The binder covers a largely helical surface of an AlpA family phage regulatory protein from Gammaproteobacteria, where aromatic and aliphatic side chains lie among charged ones near the end of the chain. The binder is a nanobody of 121 residues.

Target sequence: MKQANRYAPPRADERGALLCAYRESERFVKENERERITSISRTTWWRLEKAGQVPKRKRVGGSTVWLLSDILAWMQK

Starting nanobody: QVQLVETGGGSVQAGDSLTLSCAASERSFRLFPVGWYRQVPGKEREPVAALPNPEAFKNYADSVEGRFTISRDNAKNTMYLRMSSLKPEDTAVYYCAARHPLGKEGEDYYWGQGTQVTVSS

Modelled complex:
């Protein structure tokens, strides 16, 4: 697959500006909320992750989570 | 609250082109997934074109694919629907919509008041 659509994390200042634009603070987002925010099914999101096209998940205490700023940055591409 | 205003509707002949505009009151509009819907009296609104974020996922209803193009100009805080090769079956009220991705469920959609498009044979 070509890398034209690969996800690259934003810089810290870009994260702050993005969170500010949404009037949010940084936080972890679980799968159900990630799906509601993005409107992308779990199956489709998993395929995009394998292709490097969405923010990578993190595991915190056995839970799958994403940083809010990563999700929002991806949505602005 | 985001206010959306559609313009550009009107009466045209089959085969003509028409461009609809949707201006937003909110500068963060560029952050929201957007789309166009249409409604024929007595029927439910149906999706026509969607420009979710990221733009790579934009999509169209089968009935308009290849004829309609959705686009966005973030500097003007405006979304567009370029309609070409119009058919009488495209006659409807067209609505623009935006979704606040972090909005409360059931309160995260904003709709314009609609603009009439009428296509005569």
């Amino acid at each position: 697959m070509k890398q034209a659509n690969r996800y690259a994390p934003p810089r810290a200042d870009e994260r702050g500006a993005l969170l500010c634009a949404y009037r949010e603070s940084e936080r972890f987002v679980k799968e159900n909320e990630r799906e509601r925010i993005t409107s992308i099914s779990r199956t489709t999101w998993w395929r995009l992750e394998k292709a490097g096209q969405v923010p990578k998940r993190k595991r915190v205490g056995g839970s799958t989570v994403w940083l809010l700023s990563d999700i929002l940055a991806w949505m602005q591409k | 609250q985001v206010q959306l205003v559609e313009t550009g509707g009107g009466s045209v002949q089959a085969g003509d082109s028409l461009t609809l505009s949707c201006a937003a009151s909110e500068r963060s509009f560029r952050l929201f997934p957007v789309g166009w819907y249409r409604q024929v009296p007595g029927k439910e609104r149906e999706p026509v074109a969607a420009l979710p974020n990221p733009e790579a996922f934009k999509n169209y209803a089968d009935s308009v694919e290849g004829r309609f193009t959705i686009s966005r100009d973030n500097a003007k805080n405006t979304m567009y629907l370029r309609m070409s090769s119009l058919k009488p079956e495209d006659t409807a009220v067209y609505y623009c919509a935006a979704r606040h991705p972090l909005g409360k469920e059931g309160e995260d959609y904003y709709w314009g008041q609609g603009t009439q498009v009428t296509v005569s044979s």

Every structure and outcome here is computed, and none has been tested by experiment. Numbering runs sequentially along each chain, without an antibody scheme. Edited residues always belong to the binder, and the residues they touch belong to the target.

## Design 1

Problem: Arg30 grazes the target's Gln76, while Pro52 and Ala56 have no steady contacts. Does R30Y/P52I/A56V damage the interface?

Solution: No, predicted binding holds, and the start remains the running best. Tyr30 rests on Gln76, Ile52 on Ile40 and Trp74, and Val56 on the target's Asn5, Gln53 and Trp74. Contacts lost elsewhere in CDR2 may offset these gains.

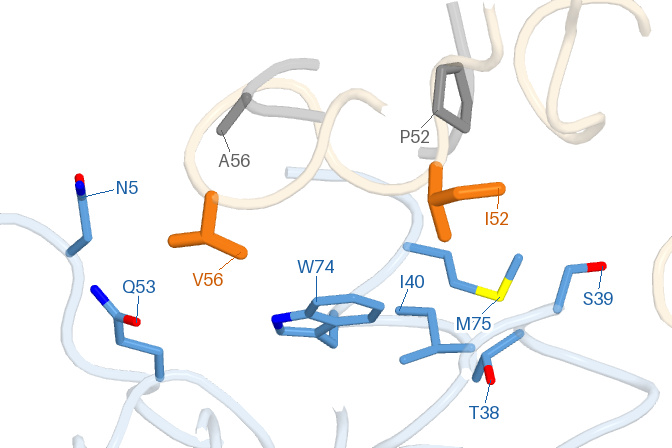
A56V and P52I near the target's Ile40 and Trp74, with old side chains gray, new ones orange and target residues blue. Each close-up shows one of several predicted models, with close polar atoms joined by dashes; some don't hold up in repeat predictions, and the text doesn't count them.

## Design 2

Problem: Pro33 touches Met75, Pro52 has no steady partner, and Phe57 lies against Leu48 and Trp74. Does P33N/P52I/F57Y give the target a stronger partner?

Solution: Yes, a stronger one is predicted, and it becomes the running best. Asn33 hydrogen-bonds to the Ile37 backbone, Ile52 meets Ile40 and Trp74, and Tyr57 adds Ile40 and Thr44. The polar bond and broader packing may both help.

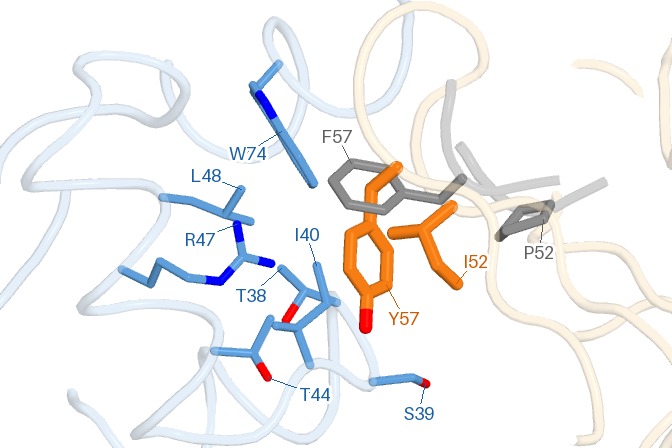
F57Y and P52I beside the target's Ile40, Thr44, Leu48 and Trp74.

## Design 3

Problem: Arg30 bonds to Gln76 through its backbone, and Ala56 grazes Asn5. How would R30Y/A56V change the interaction?

Solution: It is predicted to change little, so neither edit is kept. Tyr30 retains the bond, which needs no particular side chain. Val56 reaches the target's Asn5, Gln53 and Trp74 without evident benefit.

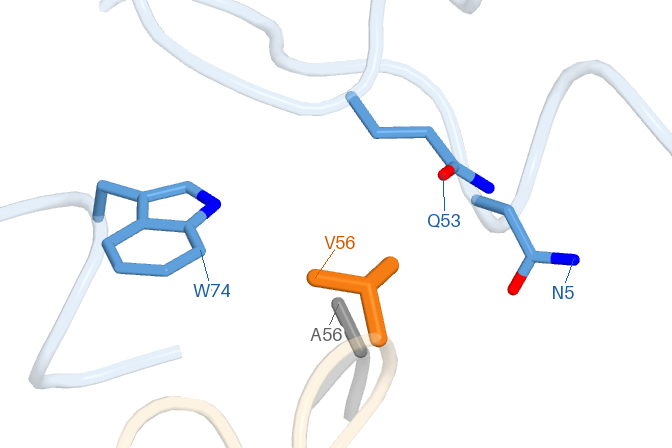
A56V with the target's Asn5, Gln53 and Trp74.

## Design 4

Problem: Arg30 bonds to Gln76, Pro54 touches Lys77, and Leu102 in CDR3 nestles among Tyr22, Glu24, Ile37 and Leu72. Does R30K/P54L/L102W affect binding?

Solution: It seems to: predicted binding weakens sharply, and no reliable pose emerges. Tryptophan may be too large for the leucine's site, though the other edits could contribute.

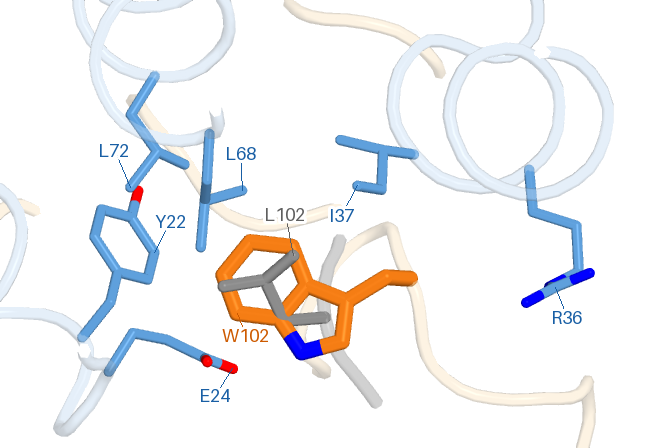
L102W among the target's Tyr22, Glu24, Ile37 and Leu72.

## Design 5

Problem: Pro101 presses on Tyr22, Ile37 and Met75, while Gly103 makes no lasting contact. Does P101S/G103S harm the interface?

Solution: No, it is predicted to benefit binding, and both edits carry forward. Ser101 only brushes the proline's partners, Ser103 grazes Arg36, and the binder's Glu105 now lies against Arg36. Several contacts disappear, so the gain is hard to explain; perhaps the loop settles more easily without proline.

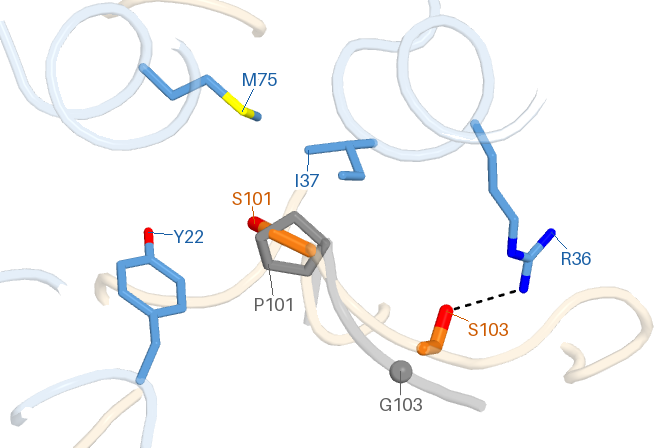
P101S and G103S near the target's Tyr22, Arg36, Ile37 and Met75.

## Design 6

Problem: Gly106 and Glu107 in CDR3 have no steady hold on the target. Does G106P/E107L make a stronger partner than the running best?

Solution: No, a weaker one is predicted. Neither new residue engages the target, and the binder's Glu105 loses its packing against Arg36. Replacing flexible glycine with proline may reshape the loop.

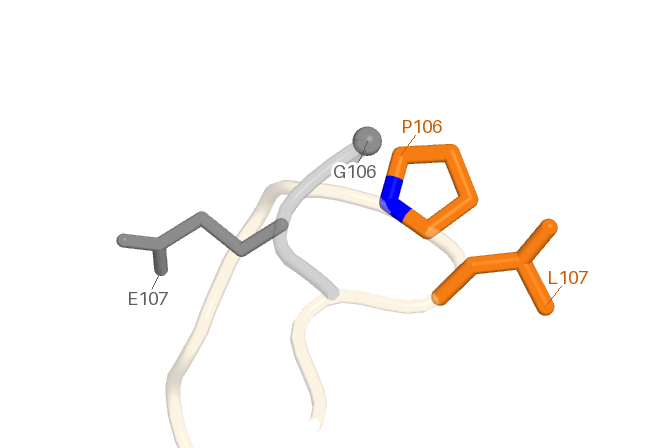
G106P and E107L, with the old binder laid onto the new pose and no target residue close enough to draw.

## Design 7

Problem: Arg30 bonds to Gln76, Ser101 brushes Tyr22, Ile37 and Met75, and Ser103 grazes Arg36. How would R30N/S101V/S103K change the interaction?

Solution: It would greatly weaken predicted binding, leaving the pose uncertain. Branched valine may crowd its site, and lysine may be repelled by the target's Arg36.

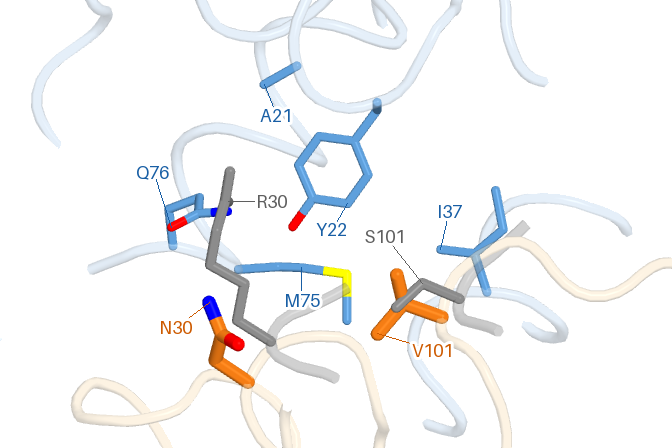
S101V and R30N near the target's Tyr22, Ile37, Met75 and Gln76.

## Design 8

Problem: Ile52 contacts Ile40 and Trp74, while Asn53 lies against Trp74 and bonds to its backbone. Does I52V/N53H affect binding?

Solution: It appears to: modelled binding weakens. Those contacts all survive, Val52 adds Thr38, and His53 adds Lys77, so the contacts do not explain the decline.

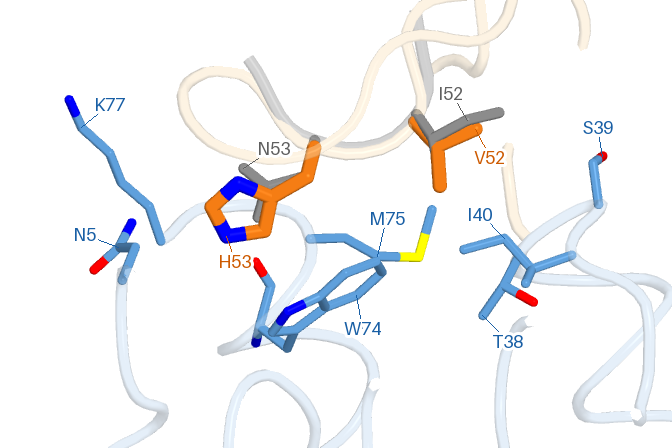
I52V and N53H beside the target's Thr38, Ile40, Trp74 and Lys77.

## Design 9

Problem: Arg30 bonds to Gln76, and Pro54 now only skims Met75 and Lys77. Does R30Y/P54A damage the interface?

Solution: No, predicted binding improves, giving a new running best. Tyr30 keeps the bond, and Ala54 forms a backbone-to-backbone hydrogen bond with Lys77. Alanine has the amide hydrogen that proline lacks, a plausible explanation, although neither edit is tested alone.

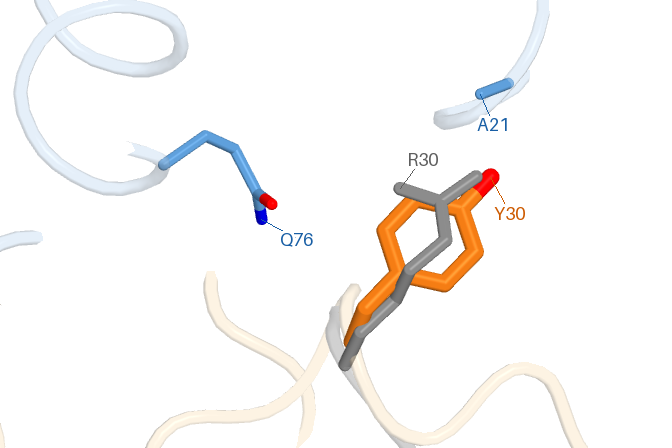
R30Y beside the target's Ala21 and Gln76.

## Design 10

Problem: Asn33 bonds to the Ile37 backbone, and Tyr57 rests on Ile40 and Thr44. Does N33H/Y57N give the target a stronger partner?

Solution: No, a far weaker one is predicted. His33 keeps the bond and adds Thr38, while Asn57 trades both partners for Trp74. Losing the ring's broad packing may be costly, as may fitting in a larger histidine.

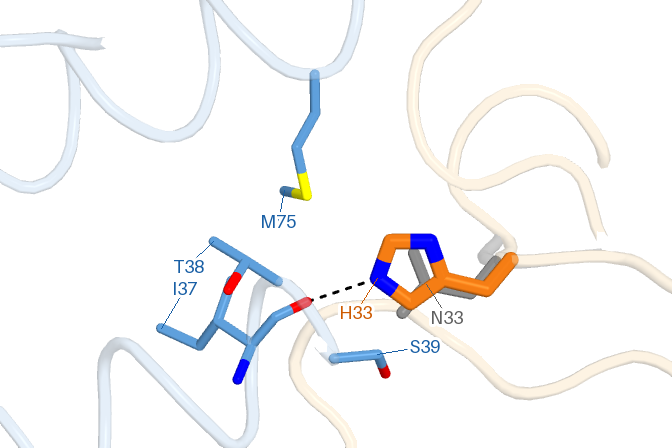
N33H near the target's Ile37, Thr38, Ser39 and Met75.

## Design 11

Problem: Ser101 lightly touches Tyr22, Ile37 and Met75, and Leu102 sits among Tyr22, Glu24, Ile37 and Leu72. What would S101F/L102T do to the interaction?

Solution: It is expected to weaken it severely, and no dependable pose is found. Phenylalanine may overfill one site while small, polar threonine underfills the next.

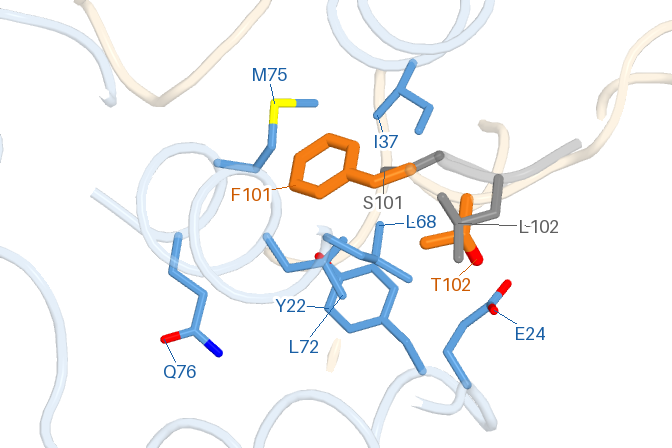
L102T and S101F among the target's Tyr22, Ile37, Leu72 and Met75.

## Design 12

Problem: Ala56 skims Asn5 and Trp74, and Ser101 skims Tyr22, Ile37 and Met75. Does A56S/S101L affect binding?

Solution: It seems to: computed binding falls steeply. Ser56 grazes Asn5 and Lys77, Leu101 packs against all three of its neighbours, and the binder's Tyr57 loses Thr44. Bulk at position 101 may shift how the nanobody sits.

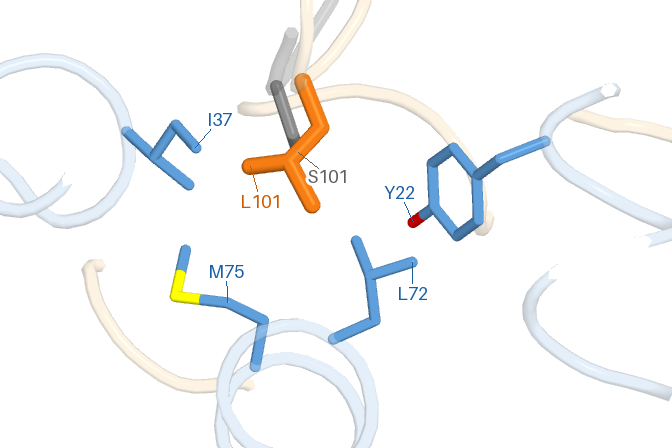
S101L with the target's Tyr22, Ile37, Leu72 and Met75.

## Design 13

Problem: Leu31 touches Ala21 and Tyr22, Asn33 bonds to Ile37, and Asn53 bonds to the backbones of Trp74 and Lys77. Does L31F/N33H/N53V harm the interface?

Solution: Yes, predicted binding suffers badly. Phe31 and His33 retain their partners, but Val53 only packs against Trp74 and Met75, and the binder's Ala54 loses its bond to Lys77. Valine's side chain cannot hydrogen-bond, which may loosen the grip on the target's tail.

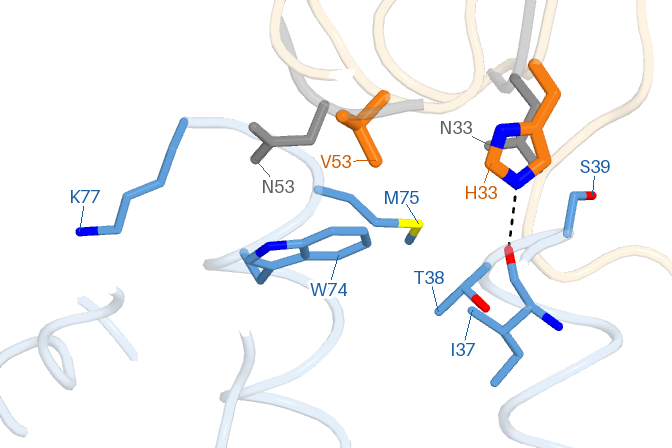
N33H and N53V near the target's Ile37, Thr38, Trp74 and Lys77.

## Design 14

Problem: Leu31 covers Ala21 and Tyr22, and Ala56 brushes Asn5 and Trp74. Does L31V/A56L make a stronger partner?

Solution: No, a weaker one is expected. Leu56 meets Asn5, but Val31 loses Ala21. The binder's His100 also leaves Tyr22, and its Glu105 loses a salt bridge to Arg36. Shorter valine may support neighbouring CDR3 less well.

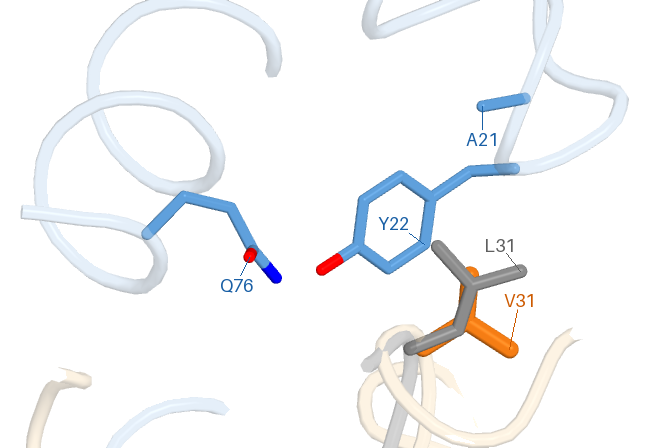
L31V beside the target's Ala21, Tyr22 and Gln76.

## Design 15

Problem: Tyr30 bonds to Gln76 through its backbone, and Ala56 grazes Asn5 and Trp74. How would Y30D/A56N change the interaction?

Solution: It would weaken modelled binding. Asp30 preserves the bond and Asn56 skims Asn5, while the binder's Tyr57 exchanges Thr44 for Trp74. That shift may matter, but the cause is unclear.

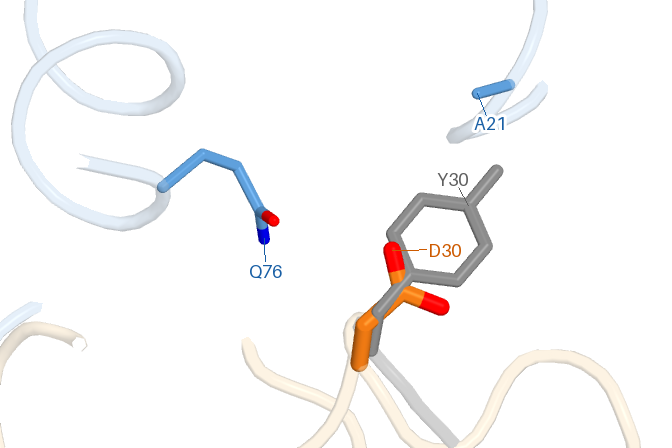
Y30D with the target's Ala21 and Gln76.

## Design 16

Problem: Glu55 bonds to Asn5 and touches Lys77, Tyr57 covers Ile40 and Thr44, and Leu102 occupies its site by Tyr22 and Leu72. Does E55Q/Y57R/L102F affect binding?

Solution: Apparently so: predicted binding is much weaker, with no trustworthy pose. Arginine may suit the tyrosine's patch poorly, and a rigid ring may not fit where leucine does.

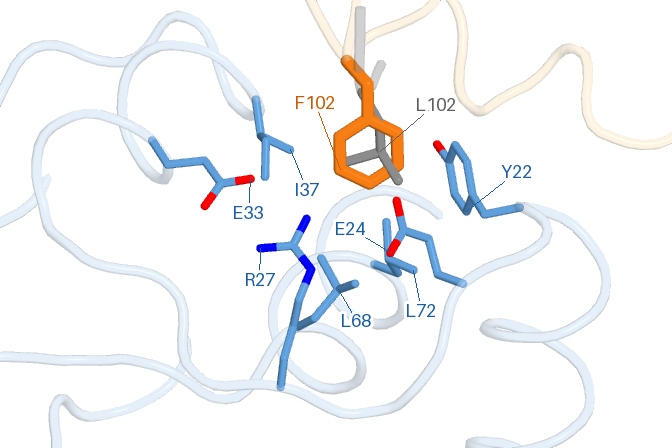
L102F among the target's Tyr22, Glu24, Ile37 and Leu72.

## Design 17

Problem: Asn53 bonds to the backbones of Trp74 and Lys77, and Ala54 to that of Lys77. Does N53L/A54S damage the interface?

Solution: Yes, computed binding suffers greatly, and the nanobody cannot be placed reliably. Leucine is close to asparagine in size but lacks its amide, suggesting that hydrogen bonding matters here.

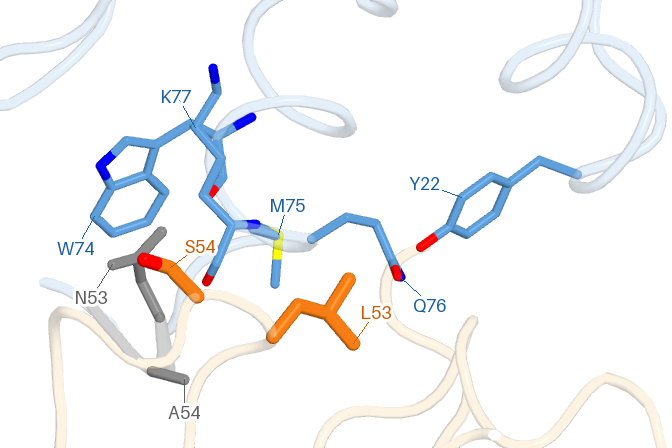
N53L and A54S laid onto the earlier design's pose, near the target's Trp74, Met75 and Lys77.

## Design 18

Problem: Leu31 and Leu102 both lean on Tyr22 and its surroundings, while Asn53 bonds to Trp74 and Lys77. Does L31S/N53D/L102T give the target a stronger partner?

Solution: No, a much weaker one is predicted, without a convincing pose. Two hydrophobic side chains become small and polar, and a hydrogen-bond donor becomes an acid; any of these could be responsible.

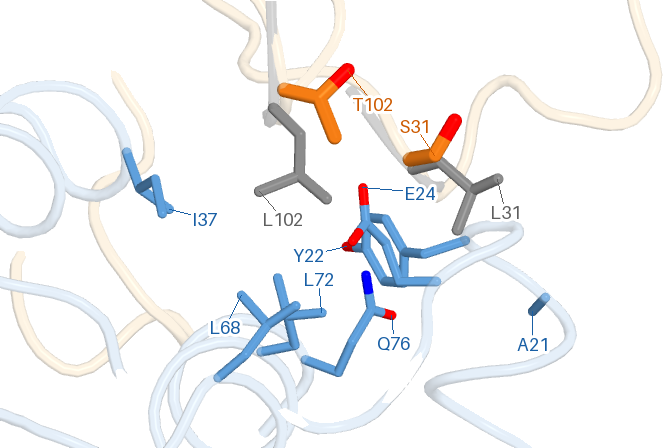
L102T and L31S laid onto the earlier design's pose, near the target's Ala21, Tyr22, Ile37 and Leu72.

## Design 19

Problem: Asn53 bonds to Trp74 and Lys77, while Glu55 touches Lys77 and bonds to Asn5 through its backbone. How would N53D/E55Y change the interaction?

Solution: It is predicted to weaken it drastically, leaving the pose unresolved. Aspartate's charged side chain cannot donate to backbone carbonyls, and removing glutamate may also cost an attraction to Lys77.

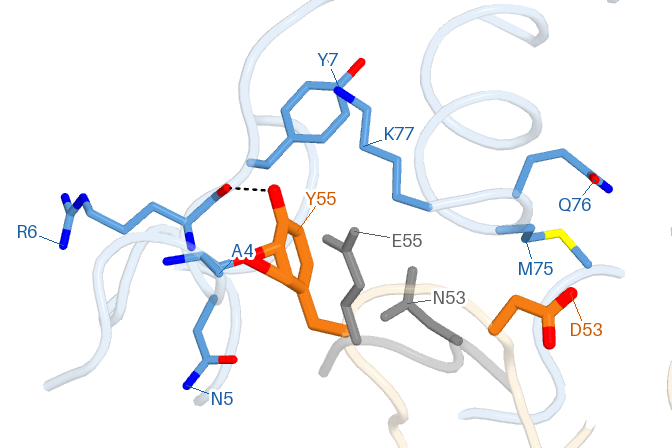
E55Y and N53D near the target's Asn5, Met75 and Lys77.

## What the target wants

The best design overall is Design 9, which carries R30Y/P33N/P52I/P54A/F57Y/P101S/G103S. It is predicted to bind far better than the start, with a confidently modelled interface.

Final nanobody: QVQLVETGGGSVQAGDSLTLSCAASERSFYLFNVGWYRQVPGKEREPVAALINAEAYKNYADSVEGRFTISRDNAKNTMYLRMSSLKPEDTAVYYCAARHSLSKEGEDYYWGQGTQVTVSS

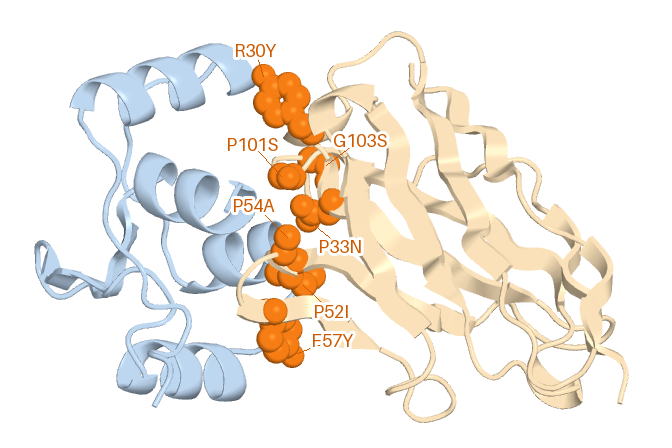
The whole final complex, with the target pale blue, the binder pale orange and side chains that differ from the start as orange spheres.

Because edits always come in groups, each positional preference is an inference. The predictions favor well-fitted hydrophobic packing: the binder's Leu102 among the target's Tyr22, Glu24, Ile37 and Leu72, its Leu31 on Ala21 and Tyr22, its Ile52 on Ile40 and Trp74, and its aromatic Tyr57 on Ile40 and Thr44. In CDR3, His100 adds packing on the target's Tyr22, and Glu105 pairs with its Arg36.

They also favor hydrogen bonds to the target's backbone, from the binder's Asn33 to Ile37, from Asn53 to Trp74 and Lys77, and from the main chain of Ala54 to Lys77. Binder positions 30 and 55 bond through their own backbones, and small residues suit 56 and 101, although valine appears tolerated at 56.

The predictions argue against replacing the binder's Leu102 or Asn53, shortening Leu31, removing the ring at 57, or placing histidine at 33 or valine, leucine or phenylalanine at 101. On this surface, they favor side chains that fit and preserve hydrogen bonds over those that merely touch more of the target.